Mutating a minibinder against an HxlR-family regulator

The target was an HxlR-family transcriptional regulator from the Terrabacteria group.

Target sequence: MSSYEPDFCPRYHLAVEMIGRRWAGVILRELLRGATHFRQISDAIPDITDKLLSDRLKRFEQEGVVERHVLPTTPVTIEYRLTAKGRALEEVVREISTWAESWLPAEDEMDEMDEAVPSGEEIEPAA

Starting binder sequence: LKKLYNETMQAADYLNFQYFEFMDEVEKNGSKAGKLKKTTKEYKAKKKKLEKIYKKLKKLLSQ

Backbone model:
Amino acid sequence: MSSYEPDFCPRYHLAVEMIGRRWAGVILRELLRGATHFRQISDAIPDITDKLLSDRLKRFEQEGVVERHVLPTTPVTIEYRLTAKGRALEEVVREISTWAESWLPAEDEMDEMDEAVPSGEEIEPAA
Amino acid sequence: LKKLYNETMQAADYLNFQYFEFMDEVEKNGSKAGKLKKTTKEYKAKKKKLEKIYKKLKKLLSQ
């Protein structure tokens, strides 16, 4: 019983804080799925504001997860490209998705939970 | 149609980039209230027009 010893990891804390900000993980997931343009990401996340998306992308740029490329086309093209550091988060994002599919209710089950009085019923993952 | 869709998306993205860079500069160094108000009004008007066109083009391409 004495095998547990506390070990706070500042870098783990920073990583969780980075991807755990509102919409940050979902934005990262869309970038990993191949999105490169602001509008593509905004369209994939219907509740996100342009300001919040801009702030999250700027933060990812500051942290070296994403690079902003300004291309001299007409009109100007702005692409957001994952860095090697950003792409290295793919397994993290994938494991979060796998865990969520196994343990969290599906969208239509969430609607039923909101209507229903709490029950002891287990929530089975949808296919 | 796809070229116009891409150009509209790019224009909307660039408009947002320019405006949010301006807002960062305002936060850092300030701005006259009149200039801030005017710039924000212009941004919102252009954004509304571009988003309307963008959504229409996206819908047409997905049919």
């Amino acid at each position: 019983m004495s095998s547990y010893e506390p070990d706070f990891c500042p870098r783990y804390h920073l990583a969780v804080e980075m991807i755990g900000r509102r919409w940050a993980g979902v934005i990262l997931r869309e970038l990993l799925r191949g999105a490169t343009h602001f509008r593509q990401i905004s369209d994939a996340i219907p509740d996100i504001t342009d300001k919040l998306l801009s702030d999250r992308l700027k933060r990812f740029e500051q942290e070296g997860v994403v690079e902003r490329h300004v291309l001299p086309t007409t009109p100007v093209t702005i692409e957001y490209r994952l860095t090697a550091k950003g792409r290295a988060l793919e397994e993290v994002v994938r494991e979060i998705s796998t865990w969520a599919e196994s343990w969290l209710p599906a969208e239509d089950e969430m609607d039923e939970m909101d209507e229903a009085v709490p029950s002891g019923e287990e929530i089975e993952p949808a296919a | 149609l796809k070229k116009l869709y891409n150009e509209t998306m790019q224009a909307a993205d660039y408009l947002n980039f320019q405006y949010f860079e301006f807002m960062d500069e305002v936060e850092k160094n300030g701005s006259k209230a009149g200039k801030l108000k005017k710039t924000t009004k212009e941004y919102k008007a252009k954004k509304k027009k571009l988003e309307k066109i963008y959504k229409k083009l996206k819908k047409l391409l997905s049919q």

Every structure and every effect on binding came from computational prediction, and nothing was measured.

The first variant, D13->W/D24->Y, put aromatic rings in place of two acids on the binder's first helix. D13 had touched the target's F38 and held R39 through a salt bridge and a backbone hydrogen bond, while D24 had paired with target K58. It ranked far lower than the start and could not be placed reliably, probably because two charge pairs had given way to bulk.

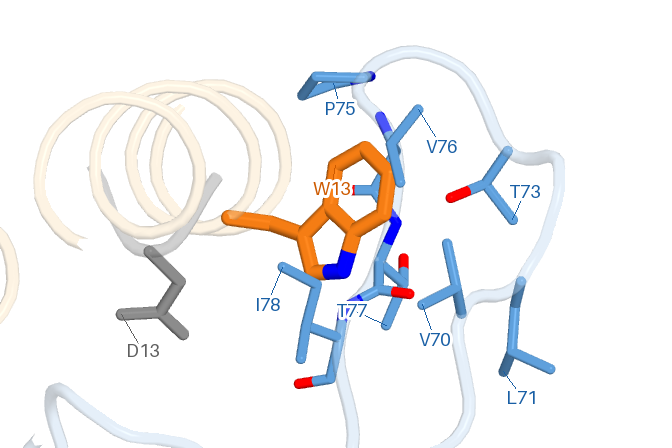
D13->W overlaid on the earlier pose, with the old side chain gray, the new one orange, and target residues including P75, V76 and I78 blue. Each close-up shows one of several predicted models, with close polar atoms joined by dashes; the description keeps to bonds found in a majority of the models.

Next came A12->L/F17->Y, again on the starting design. Binder A12 had only grazed target R39, and F17 had rested against target R68 and I78. This variant ranked higher and became the current lead. L12 now packed against R39, while Y17 kept the old ring's partners. Elsewhere, binder Q10 shifted its packing from target T77 to P75, and E21 lost its salt bridge to target K58. Leucine may have helped by covering the arginine's hydrocarbon stem, though neither mutation was tried alone.

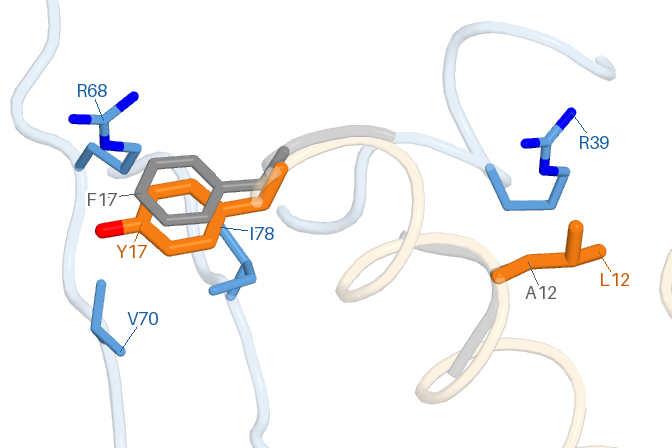
A12->L and F17->Y with target R39, R68 and I78.

In E7->R/N16->L/Y54->E, the old E7 had touched target P75 and N16 had hydrogen-bonded to target D50. Y54, on the second helix, had lain against target R39 and D43, hydrogen-bonding to the latter. The combination was predicted to be very harmful. No dependable pose emerged; a glutamate facing D43 may have been repelled, but the blame could be shared.

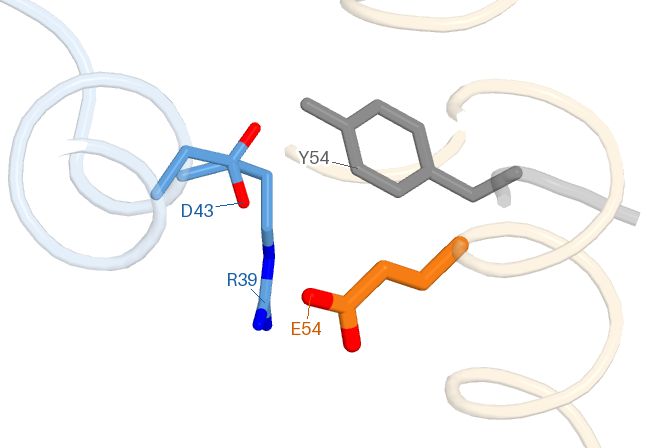
Y54->E superimposed on the earlier pose beside target R39 and D43.

Y14->I replaced a first-helix tyrosine that leaned on target V76. By the score, it was inferior to the current lead. Isoleucine only brushed target V76 and I78, suggesting that it lacked the ring's reach. Target R68 also gained a hydrogen bond from binder Y17 and lost its salt bridge with E21.

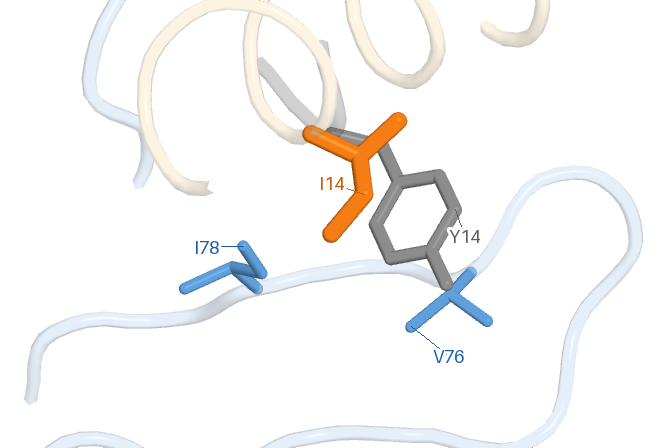
Y14->I beside target V76 and I78.

With N16->V, the binder gave up the asparagine's hydrogen bond to target D50. The mutation was predicted to be helpful and was carried into the current lead. Valine packed against target F38 and D50, so a small nonpolar contact beside the aromatic ring was apparently worth more than a bond that water could also supply.

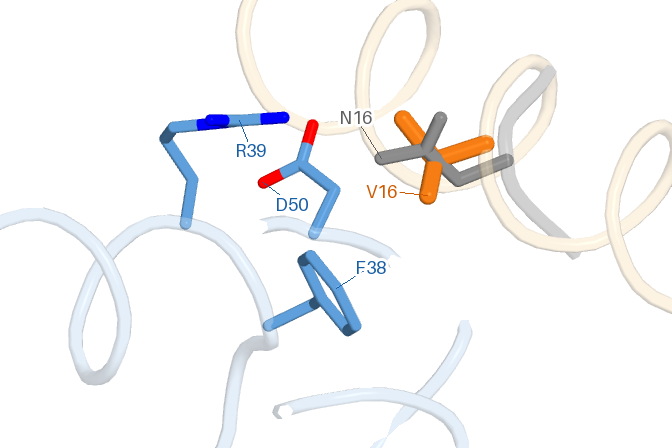
N16->V with target F38, R39 and D50.

Q10->R/D13->L/E21->W changed three polar residues of the first helix. Q10 had touched target P75 and hydrogen-bonded to T77, D13 had held target F38 and the R39 backbone, and E21 had paired with target R68. The variant ranked far lower. It had no trustworthy pose, plausibly because several polar anchors were disturbed together.

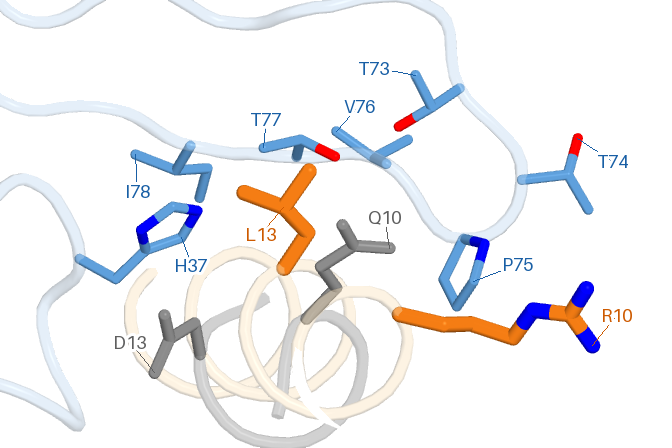
Q10->R and D13->L overlaid on the earlier pose near target H37, P75 and T77.

Then Y54->N shortened the binder residue that lay across target R39 and D43. This was greatly inferior by the score. Asparagine made no lasting target contact, presumably being too short to replace the ring and its hydroxyl. Binder A11 also left target P75, and a new hydrogen bond from binder Y43 to target D50 did not compensate.

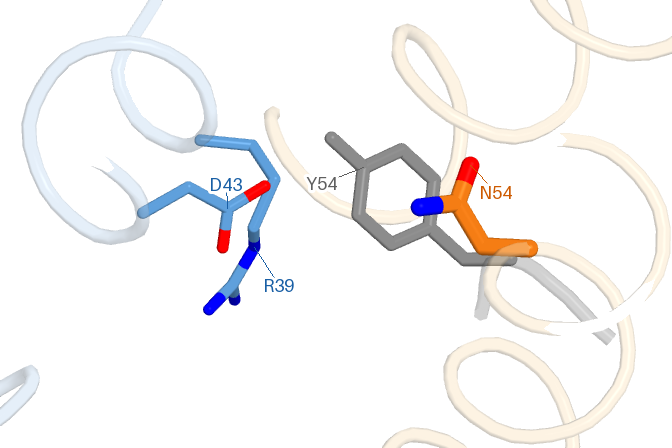
Y54->N with target R39 and D43.

E21->D/Y54->Q put a longer amide in place of that tyrosine and shortened the acid paired with target R68. It ranked far below the current lead. D21 had no stable partner, and Q54 merely skimmed target R39 and D43. Binder M9, A11 and K58 lost their respective contacts with target H37, P75 and D43, suggesting a wider loosening.

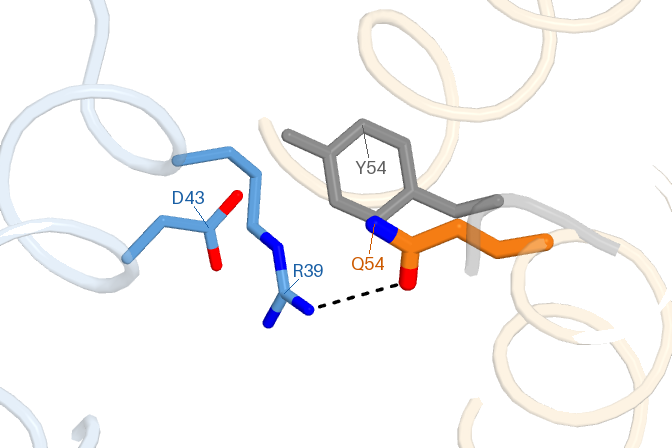
Y54->Q beside target R39 and D43.

In L12->N/E21->D/K47->I, the leucine had covered target R39, while E21 and the second helix's K47 had formed salt bridges with target R68 and D50. These mutations were predicted to be strongly harmful together. N12 hydrogen-bonded to R39, but both bridges vanished and packing slipped at binder Q10, V16 and Y54. The new bond was probably a poor exchange.

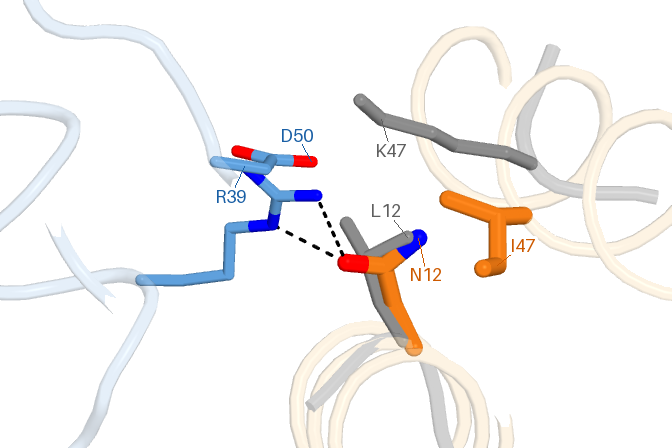
L12->N and K47->I with target R39 and D50.

F20->N/E21->R altered a binder ring lying over target D50, K51 and S54, along with the acid facing target R68. The score made it far inferior. Its placement was uncertain, but losing a broad packing surface and setting arginine against arginine were both plausible causes.

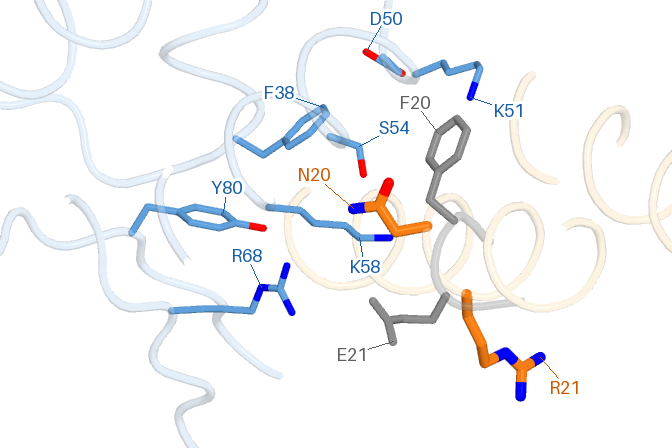
F20->N and E21->R laid over the earlier pose, with target D50, K51, S54 and R68.

D13->K/F20->L/Y54->F reversed the charge beside the target's R39 backbone, trimmed the side chain over target K51 and S54, and removed the hydroxyl bonded to target D43. This variant ranked much lower. No convincing complex formed, and the mutations could not be separated, so the value of the hydroxyl itself stayed unknown.

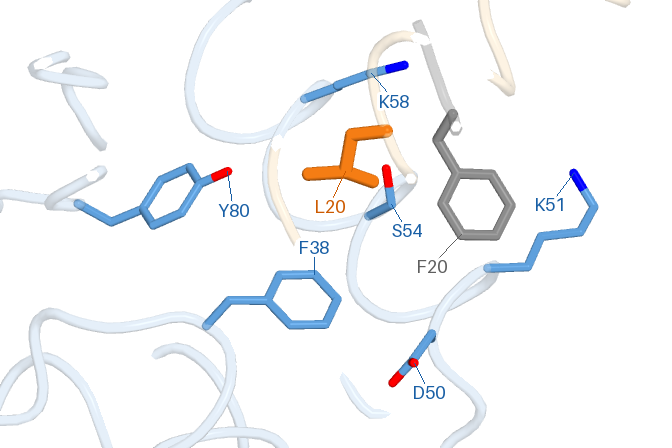
F20->L superimposed on the earlier pose near target D50, K51 and S54.

D13->Q changed only the aspartate that touched target F38 and accepted a hydrogen bond from the R39 backbone. It was predicted to be severely harmful. Even this single mutation left no reliable pose, suggesting that the site needed aspartate's short reach, its charge, or both. Losing D13 might therefore have been enough to sink the tryptophan, leucine and lysine variants too.

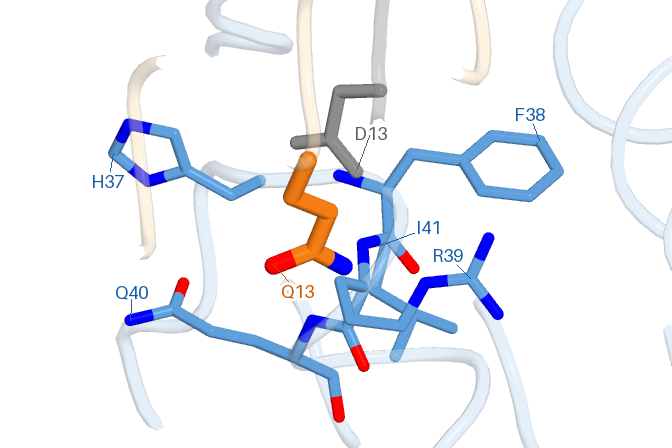
D13->Q overlaid on the earlier pose, with target H37, F38, R39 and Q40.

Y5->F/N6->M/Q10->N lay near the beginning of the first helix. Y5 and N6 had no persistent target contacts, while Q10 had engaged the target's P75 and T77. The variant was superior by the score and became the current lead. N10 hydrogen-bonded to target H37 and T77 and packed against T77, M6 grazed H37, and F5 stayed clear. The asparagine's link between a target loop and strand seemed the likeliest explanation, although it was never isolated.

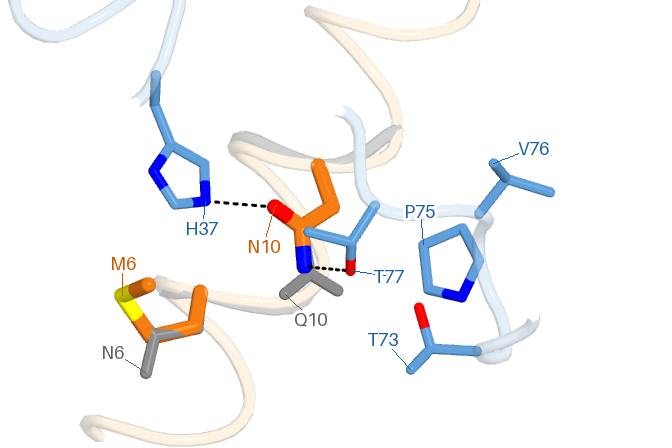
Q10->N and N6->M with target H37, P75 and T77.

T39->V changed a second-helix threonine that had no regular partner on the target. It ranked about level with the current lead and was not kept. Valine found no partner either, which would explain why exchanging a hydroxyl for a methyl group mattered little.

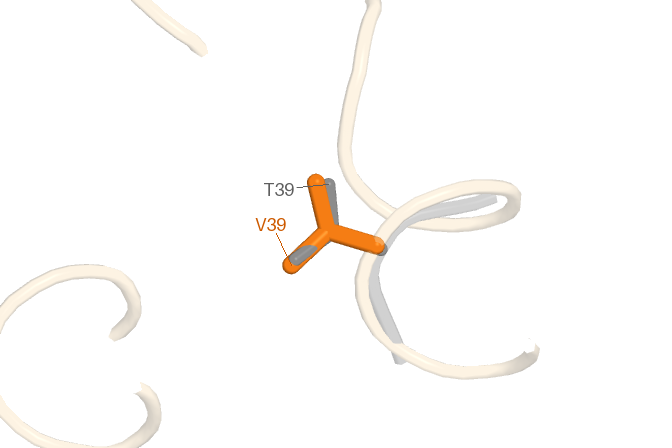
T39->V, with no target residue near enough to draw.

A11->M/K37->A/T39->V enlarged the binder alanine against target P75 and changed two second-helix residues outside the interface. The set was predicted to be harmless but brought no gain, so the current lead stood. M11 still met P75, apparently finding room there, while binder D13 lost a hydrogen bond to the target's F38 backbone without evident cost.

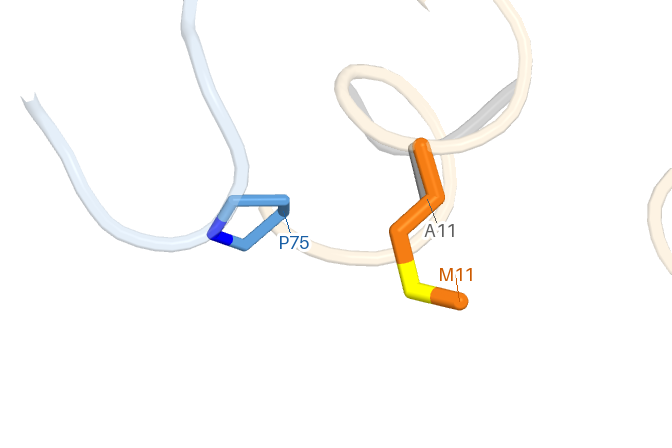
A11->M beside target P75.

T39->V/K55->D involved two second-helix residues, neither in sustained contact with the target. The ranking was essentially unchanged, and the mutations were left behind. Neither new side chain engaged the target, which probably explained why even a charge reversal next to binder Y54 was tolerated.

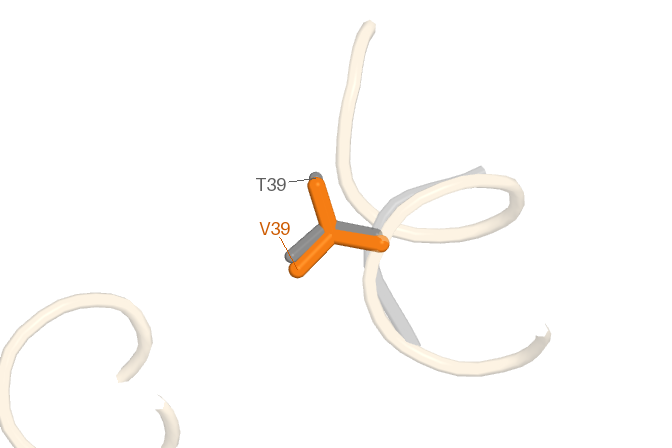
T39->V on the binder, with no target residue within drawing range.

The best design overall carried Y5->F/N6->M/Q10->N/A12->L/N16->V/F17->Y. It ranked far higher than the start, and its interface was predicted with confidence.

Final binder sequence: LKKLFMETMNALDYLVYQYFEFMDEVEKNGSKAGKLKKTTKEYKAKKKKLEKIYKKLKKLLSQ

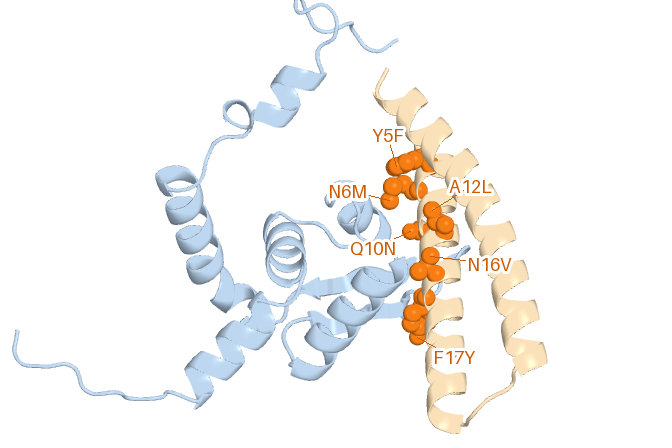
The final complex, with the target pale blue, the binder pale orange, and side chains that differ from the start as orange spheres.

So what did this target want from a binder? The predictions most clearly favored aspartate at position 13, against the backbone of target F38 and R39, and tyrosine at 54, reaching target R39 and D43. Single mutations also supported tyrosine over isoleucine at 14, beside target V76, and valine over asparagine at 16, beside target F38.

On the less direct evidence of combined mutations, they favored asparagine at 10 between target H37 and T77, leucine at 12 against target R39, and aromatic rings at 17 and 20. They also favored complementary charges, with acids at 21 and 24 facing target R68 and K58, and lysine at 47 facing target D50. Binder positions 11, 37, 39 and 55 tolerated the changes tried. The moves to avoid, by these predictions, were replacing D13, shrinking the interface's aromatic side chains, and shortening, neutralizing or reversing the residues in its salt bridges.